# Minibinder variants against an RnlA/LsoA toxin domain protein

A helical phenylalanine, flanked by other aromatic rings, marked the binding site on the target, a bacterial toxin RNase RnlA/LsoA DBD domain-containing protein from the Patescibacteria group. A leucine-rich helix and a cluster of charged side chains completed the site. All structures and outcomes here were computed, and none was measured.

Target sequence: MRYFLDRSWFSQLPKEQQKLLELSIVLYERERQLASQLTDYSFIIFPVAKAYEGFLKQYLLQIELISQTTFEGRRFRIGRSLNPDVRYDQRDQYWLYDDVARLCGEKLAHDLWEAWLSCRNRIFHYFPLHNVTLTLAEVGDKLGLLDVTMDQAFNCQVKNGFAQPATTGQ

Starting binder sequence: QPIYERRLEFGGKTYTLLELIEYYGRYEAARDDDDDDDEDAAALAALFSDDNMIEFFELLLEPQ

Predicted complex (target, then binder):
């Protein structure tokens, strides 16, 4: 079974997200076959981390936690919105962790944040001079985390009867 | 790593693949922070325009 690609919801994602997920899987399978012994495989996560950003923004729109205006804007901080550790005095209308937890359960709210932290934030923000290096096995673990987490988010969306994204028809 | 030292034309300039990988990481980090005052943020945004973004990911697919 291939991460993302064999899920029933995969074809419903925007085409750009489908392409990005496919790229990471193609890169992952290529490097597994080559046994190249690279010191760092983190570049394989780059396409899926970009897809996950788009997925989360669209997901929050689809479960009605952000407006269309917020979705179309460039100022909404997706990671901060899902971060359970935001200080109490900094929690505003765009802090959405508790809202996701009420709709979909604490586990999913936490897992959405953990996937953001592990698979995007720490990949791109962690020390340019001390870059996070990933073994190929660690890349596989991150792909699995994203696959399961996205599947559970989709299941919550369907179970609660939220509308599907309008972009699936492009 | 010989793959990382390969020189590539990208966005009108020559880079190594390693440089592009590092610059892409910085680009994505800057996009997550909308208060980045670094002049490099604007240059990175220009380098990774939508059209160049597709080109960058296609470079990652090339066999080594």
């Amino acid at each position: 079974m291939r991460y993302f690609l064999d899920r029933s919801w995969f074809s419903q994602l925007p085409k750009e997200q489908q392409k990005l997920l496919e790229l990471s899987i193609v890169l992952y399978e290529r490097e597994r076959q080559l046994a190249s012994q690279l010191t760092d495989y983190s570049f394989i996560i780059f396409p899926v981390a970009k897809a996950y950003e788009g997925f989360l923004k669209q997901y929050l729109l689809q479960i009605e936690l952000i407006s269309q205006t917020t979705f179309e804007g460039r100022r909404f901080r997706i990671g901060r919105s899902l971060n359970p550790d935001v200080r109490y005095d900094q929690r505003d209308q765009y802090w959405l962790y508790d809202d996701v937890a009420r709709l979909c359960g604490e586990k999913l709210a936490h897992d959405l944040w953990e996937a953001w932290l592990s698979c995007r934030n720490r990949i791109f923000h962690y020390f340019p001079l001390h870059n996070v290096t990933l073994t190929l096995a660690e890349v596989g673990d991150k792909l699995g985390l994203l696959d399961v987490t996205m599947d559970q988010a989709f299941n919550c969306q369907v179970k609660n009867g939220f509308a599907q994204p309008a972009t699936t028809g492009q | 790593q010989p793959i990382y030292e390969r020189r590539l034309e990208f966005g009108g300039k020559t880079y190594t693949l390693l440089e592009l990988i590092e610059y892409y990481g910085r680009y994505e980090a800057a996009r997550d922070d909308d208060d980045d005052d670094d002049e490099d943020a604007a240059a990175l945004a220009a380098l990774f325009s939508d059209d160049n973004m597709i080109e960058f990911f296609e470079l990652l697919l090339e066999p080594q």

The 64-residue binder met the target mainly through helices 1 and 3 and its N-terminal loop. Each variant carried changes to the binder and was compared with the parent sequence, the best design up to that point. The parent stayed the same unless a replacement is noted.

## 1. E28M + D32N + D34P

If E28M + D32N + D34P were made, binding would probably be severely compromised. In the parent, all three acids formed salt bridges with the target: E28 with K50 and R120, D32 with R120, and loop residue D34 with R75 and R77. The variant could not be placed reliably on the target. Removing so much complementary charge may have been responsible, but no single change could be blamed.

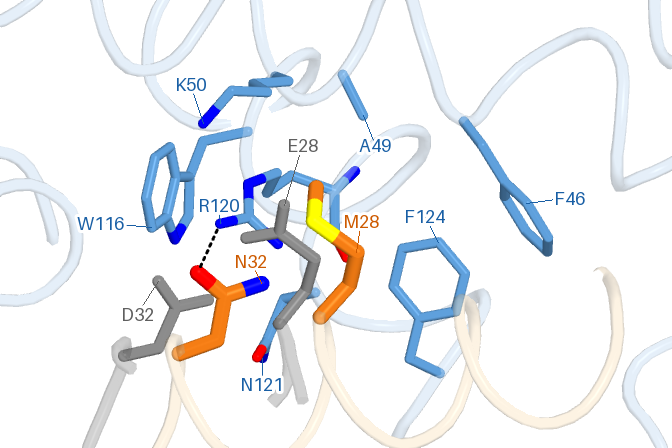
E28M and D32N near target K50, R120 and F124, with old side chains in gray, new ones in orange and target residues in blue. Here and below, any dashes link polar atoms that lie close in one sampled model; the discussion ignores those that don't recur across predictions.

## 2. D40E

As far as predicted binding went, D40E was essentially neutral. Neither acid made a lasting contact with the target from this position in binder helix 2, so a longer side chain with the same charge presumably mattered little.

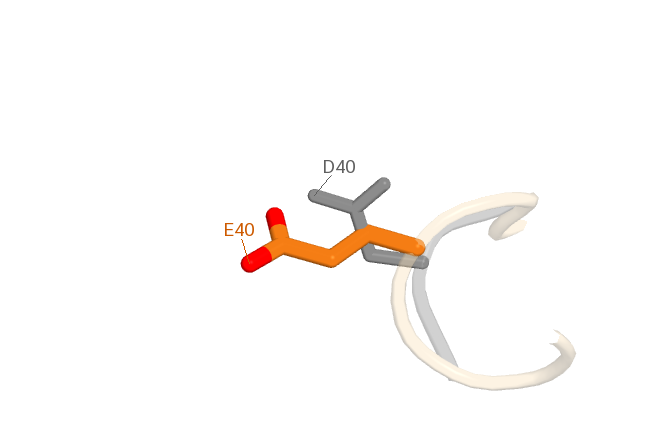
D40E, with no target residue close enough to be drawn.

## 3. E28Q

Binding was modelled for E28Q, which helped it greatly. In helix 1, E28 had paired with target K50 and R120 but also lay close to the negative charge of target E53. Q28 gave up the salt bridges and rested against target R120 and F124. The binder shifted, bringing its I3 against target F43 and letting its Y4 hydrogen-bond to target D40, while its F56 left target F46.

Glutamine is about the size of glutamate but uncharged, so relief of repulsion, together with the new fit, probably outweighed the lost ion pairs. This variant became the parent sequence.

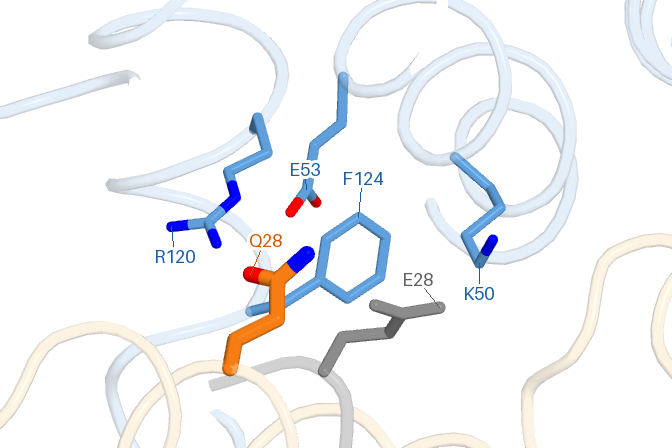
E28Q among target K50, E53, R120 and F124.

## 4. I21A

With I21A, the binder was predicted to bind far more weakly than the parent. I21, in helix 1, had touched both target F43 and F46, whereas alanine reached only F46. Binder L17 and Y4 also lost contacts with target F43. The large hydrophobic side chain apparently filled space between the rings that a methyl group could not.

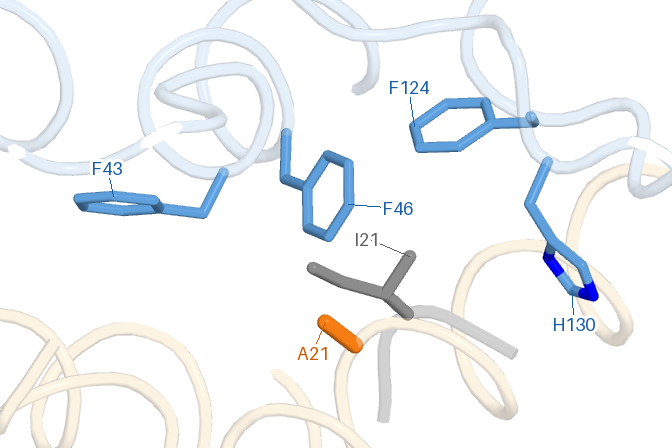
I21A beside target F43, F46 and F124.

## 5. Y4M

Computed binding after Y4M was much worse than that of the parent. From the N-terminal loop, Y4 had lain against target D40 and F43, hydrogen-bonding to the D40 side chain and the F43 backbone. Methionine kept only the nonpolar contact with F43. The binder moved, and its I3 and L17 came away from that ring. The tyrosine's combination of ring and hydroxyl probably anchored this end of the interface.

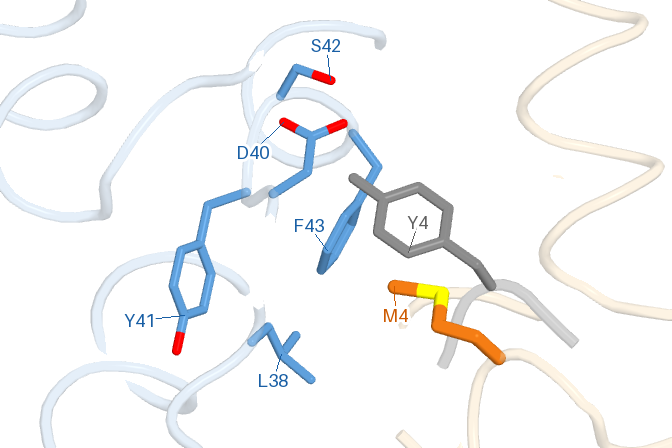
Y4M near target L38, D40 and F43.

## 6. L17I + R31Q + D32S

Making L17I + R31Q + D32S would probably impair binding badly. These helix 1 positions had supplied the contact of L17 with target F43, the salt bridge from R31 to target E53, and the bonds from D32 to target R120 and H125. No dependable binding mode emerged, leaving the effects of reshaped packing and lost charges unresolved.

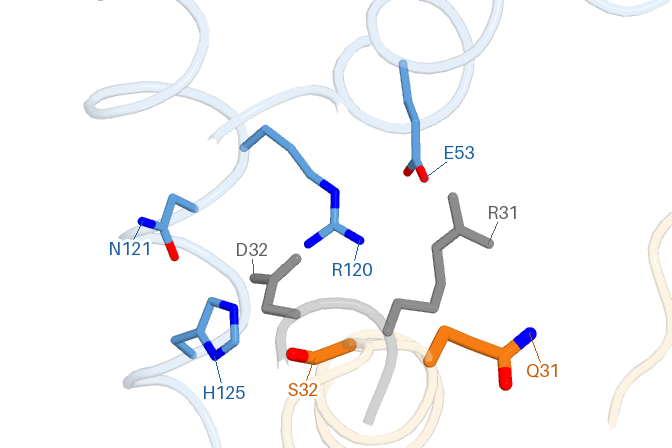
R31Q and D32S near target E53, R120 and H125.

## 7. R26V + A41L + F48Q

For predicted binding, R26V + A41L + F48Q was strongly detrimental. In helix 1, R26 had rested on target F127, while valine only grazed target F124. In helix 2, L41 lost the faint contact of A41 with target R74. Q48 kept the hydrogen bond to target K50, which came from the binder's backbone. Binder M53 lost contact with target F46, and Y4 lost some of its hold. Weaker packing was a plausible cause, though the changes could not be separated.

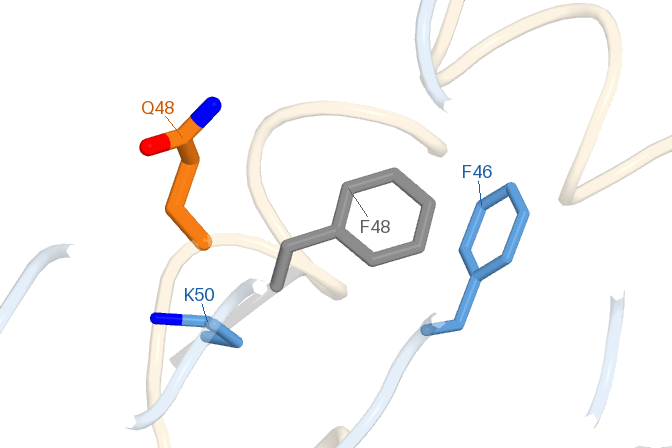
F48Q beside target F46 and K50.

## 8. E22R + Q28M + A46P

Modelling of E22R + Q28M + A46P indicated that it hurt binding considerably. Binder position 22 only brushed target F127 before and after, and position 46 stayed clear of the target. M28 retained the contacts of Q28 with target R120 and F124 and added a backbone hydrogen bond to R120. Nevertheless, the binder shifted and Y4 lost its hydrogen bonds. The local contacts did not explain this, although proline may have distorted helix 2.

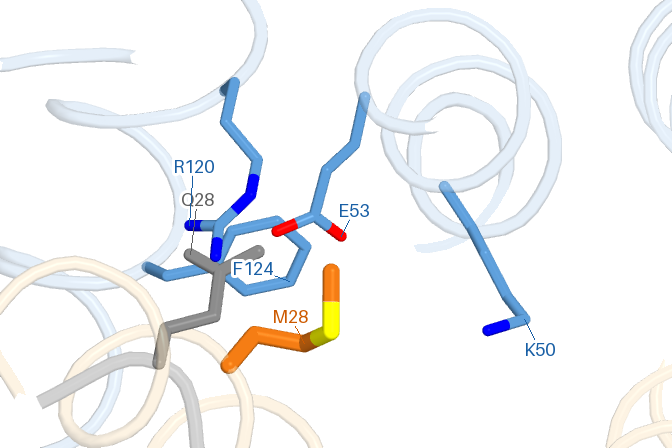
Q28M among target K50, E53, R120 and F124.

## 9. Q28E + A42S + L47F

The binder carrying Q28E + A42S + L47F was expected to bind much more weakly than the parent, and its position on the target was uncertain. A42 and L47, in helix 2, had made no persistent target contacts. Q28E restored the acid near target E53, so the result agreed with variant 3, but the helix 2 changes could also have disturbed the fold.

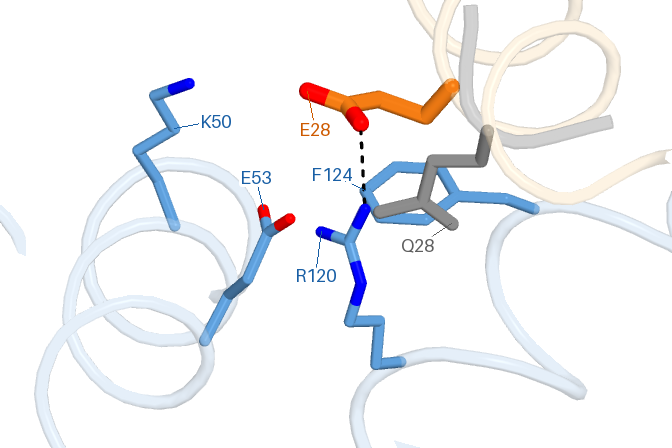
Q28E near target K50, E53, R120 and F124.

## 10. R26Y

Predicted binding after R26Y fell far below that of the parent. Tyrosine touched target P128 in place of F127, where arginine had rested. Farther away, binder I3 left target F43 and Y4 left target D40. The long, flexible arginine may have suited this edge better than a rigid ring, though the local swap did not explain the distant losses.

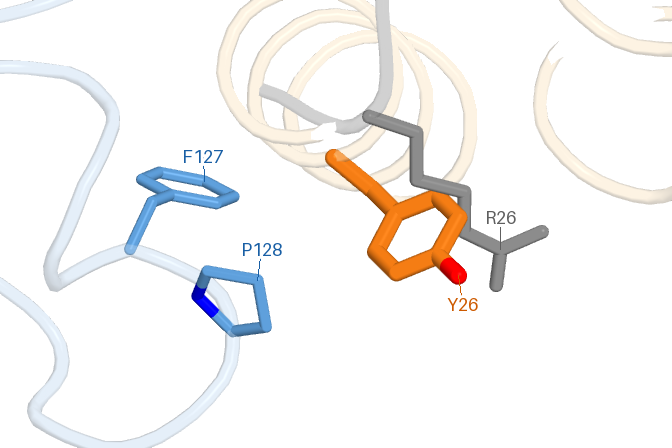
R26Y beside target F127 and P128.

## 11. I21M + F48G + M53Y

If I21M + F48G + M53Y were introduced, binding would likely suffer greatly. Binder I21 had contacted target F43 and F46, M53 in helix 3 had lain against target F46 and K50, and the F48 backbone had bonded to K50. The model gave no trustworthy complex. Glycine could have loosened helix 2, or the other replacements could have fitted poorly around target F46.

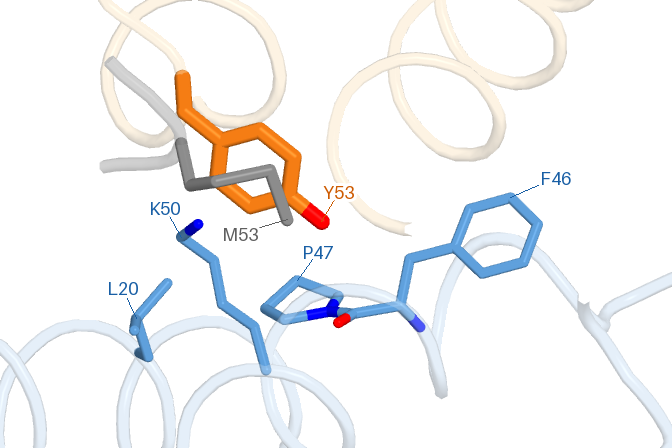
M53Y near target L20, F46, P47 and K50.

## 12. A42R + F48M + L61P

In terms of computed binding, A42R + F48M + L61P was highly unfavorable, with no reliable placement on the target. Binder A42 had been off the interface, and F48 had bonded to target K50 through its backbone. L61 had covered target V26, L27 and R30, with a backbone hydrogen bond to R30. Proline may have disrupted this end of helix 3, but it was not tested alone.

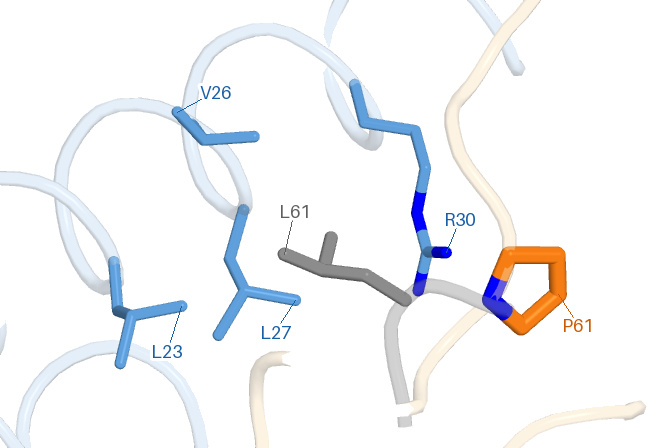
L61P near target L23, V26, L27 and R30, with the variant laid onto the parent's pose.

## 13. R26I + M53N + L61Y

Binding was modelled for R26I + M53N + L61Y, which harmed it severely. The changes replaced the binder side chains that had met target F127 (R26), F46 and K50 (M53), and V26, L27 and R30 (L61). The resulting complex was too uncertain to interpret. A short, polar asparagine and a bulky tyrosine may have been poor substitutes for the nonpolar residues of helix 3.

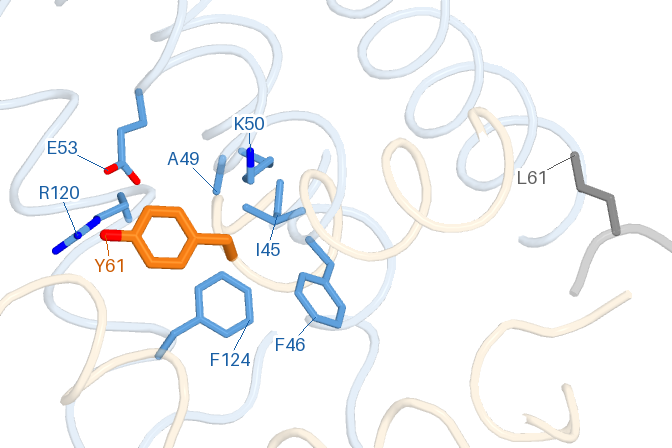
L61Y with target F46, K50, E53 and F124, the variant being laid onto the parent's pose.

## 14. R31Y + D35M + D37Q

With R31Y + D35M + D37Q, the binder was predicted to bind more strongly than the parent. R31 had formed a salt bridge with target E53 but lay near the like charge of target R120. Y31 settled against target I78, while binder Y27 gained packing and a hydrogen bond with E53. Binder loop positions 35 and 37 had no stable target contact before or after.

The contacts pointed to R31Y trading mixed electrostatics for hydrophobic packing, although removing the loop acids may also have contributed. All three changes entered the new parent sequence.

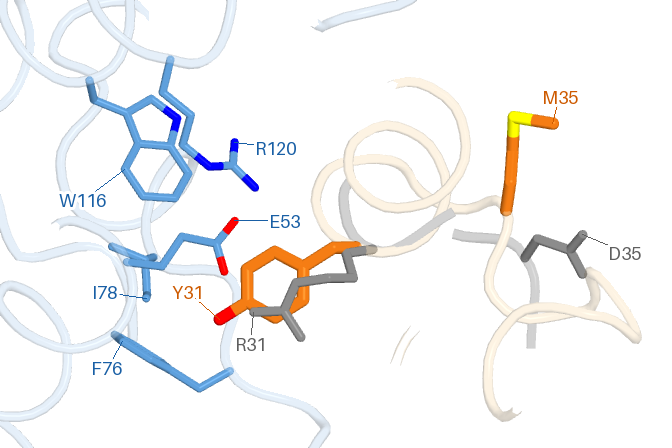
R31Y and D35M near target E53, F76, I78 and R120.

## 15. D32N

Modelled binding after D32N was far worse than that of the parent. Asparagine replaced the salt bridge to target R120 with hydrogen bonds to target R120 and N121. The binder shifted, breaking the hydrogen bonds from its Q1 to target T39 and from its Y4 to target D40. Because asparagine closely matches aspartate in shape, the negative charge was probably what mattered.

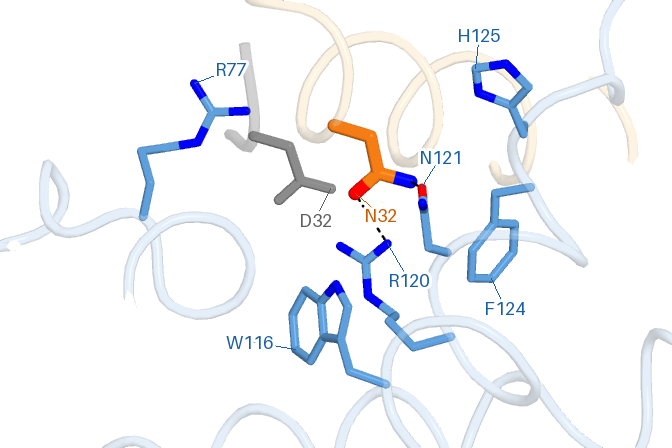
D32N near target R120, N121 and H125.

## 16. G25I + A30L + D32N

Introducing G25I + A30L + D32N would probably compromise binding heavily. In helix 1, G25 had only skimmed target F124 and Y126, A30 had no regular target contact, and D32 had paired with target R120. No credible docking was obtained. D32N had been costly alone, so the effect of the added bulk remained unknown.

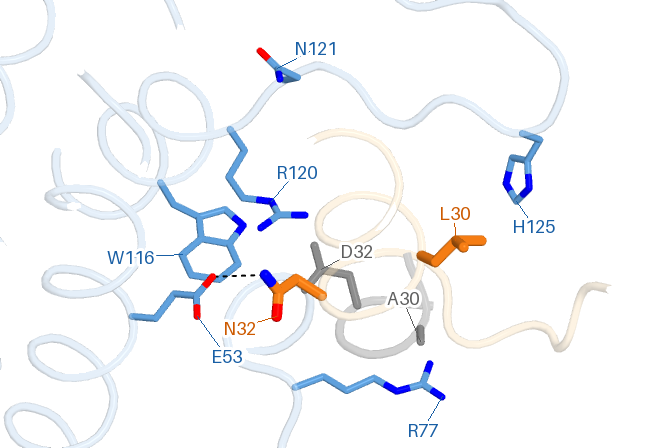
D32N and A30L near target E53, R77, R120 and H125.

## 17. I3M + G25I + L61A

As far as expected binding went, I3M + G25I + L61A was very detrimental. Binder M3 kept target F43 and added L38, and I25 reached target F46. A61 kept target L27 but lost V26. The binder moved, and its Q1 and Y4 lost their hydrogen bonds to target T39 and D40. Crowding at position 25 or reduced packing at 61 may have outweighed the new contacts.

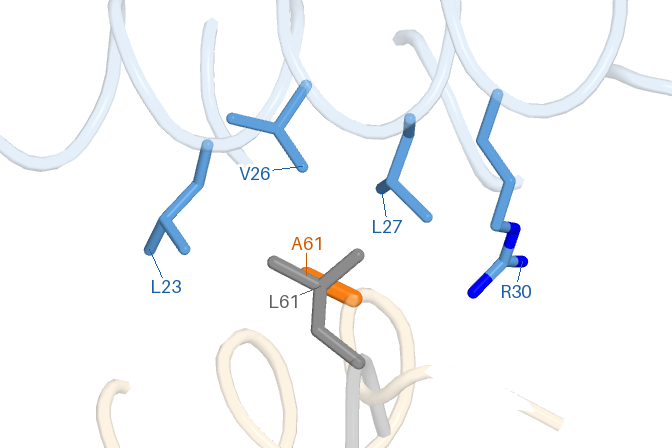
L61A beside target L23, V26, L27 and R30.

## 18. I3M + G25I + Q64V

Modelling of I3M + G25I + Q64V showed it hurting binding substantially. Binder M3 touched target F43 as isoleucine had, and terminal position 64 stayed free. I25 pressed against target F46 and N121, while binder Y24 lost target F124, L17 lost F43, and Y4 lost its packing with D40. Isoleucine may have wedged helix 1 away where glycine allowed a close approach, though G25I was never tested alone.

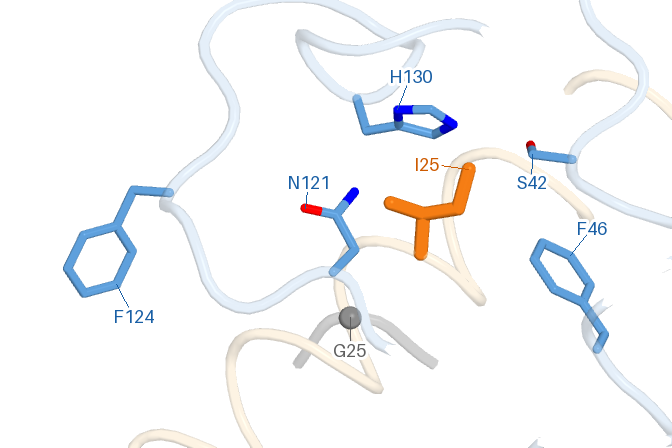
G25I near target F46, N121 and F124.

## The best design and what the target favored

The best design was variant 14, carrying E28Q + R31Y + D35M + D37Q. It was predicted to bind far better than the starting binder, with a confidently modelled interface.

Final binder sequence: QPIYERRLEFGGKTYTLLELIEYYGRYQAAYDDDMDQDEDAAALAALFSDDNMIEFFELLLEPQ

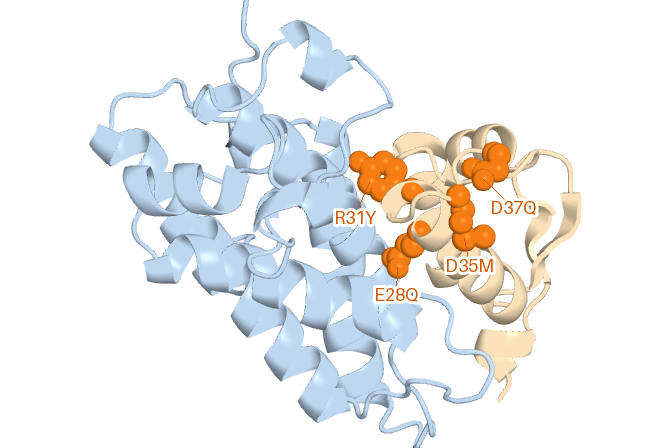
The final complex, with the target in pale blue, the binder in pale orange and side chains that differ from the start as orange spheres.

The predictions favored substantial hydrophobic side chains around target F43 and F46, supplied by binder I3, L17, I21, Y24, F48, M53 and F57. Binder I54, F57 and L61 covered the target's leucine-rich helix. Tyrosine at position 4 added hydrogen bonds to target D40, which many of the poorer variants lost.

At the target's charged cluster, the preference depended on position. The models favored neutral glutamine at binder position 28 and an acid at 32 to pair with target R120. With less certainty, they favored tyrosine at 31 against target I78, alongside Y27 bonding to target E53.

The clearest things to avoid, by these predictions, were an acid at 28, neutralizing D32, trimming I21 to alanine, and swapping Y4 for methionine or R26 for tyrosine. Bulk at 25, replacements of M53 or L61, and prolines within helices also looked unfavorable, but only in combination with other changes.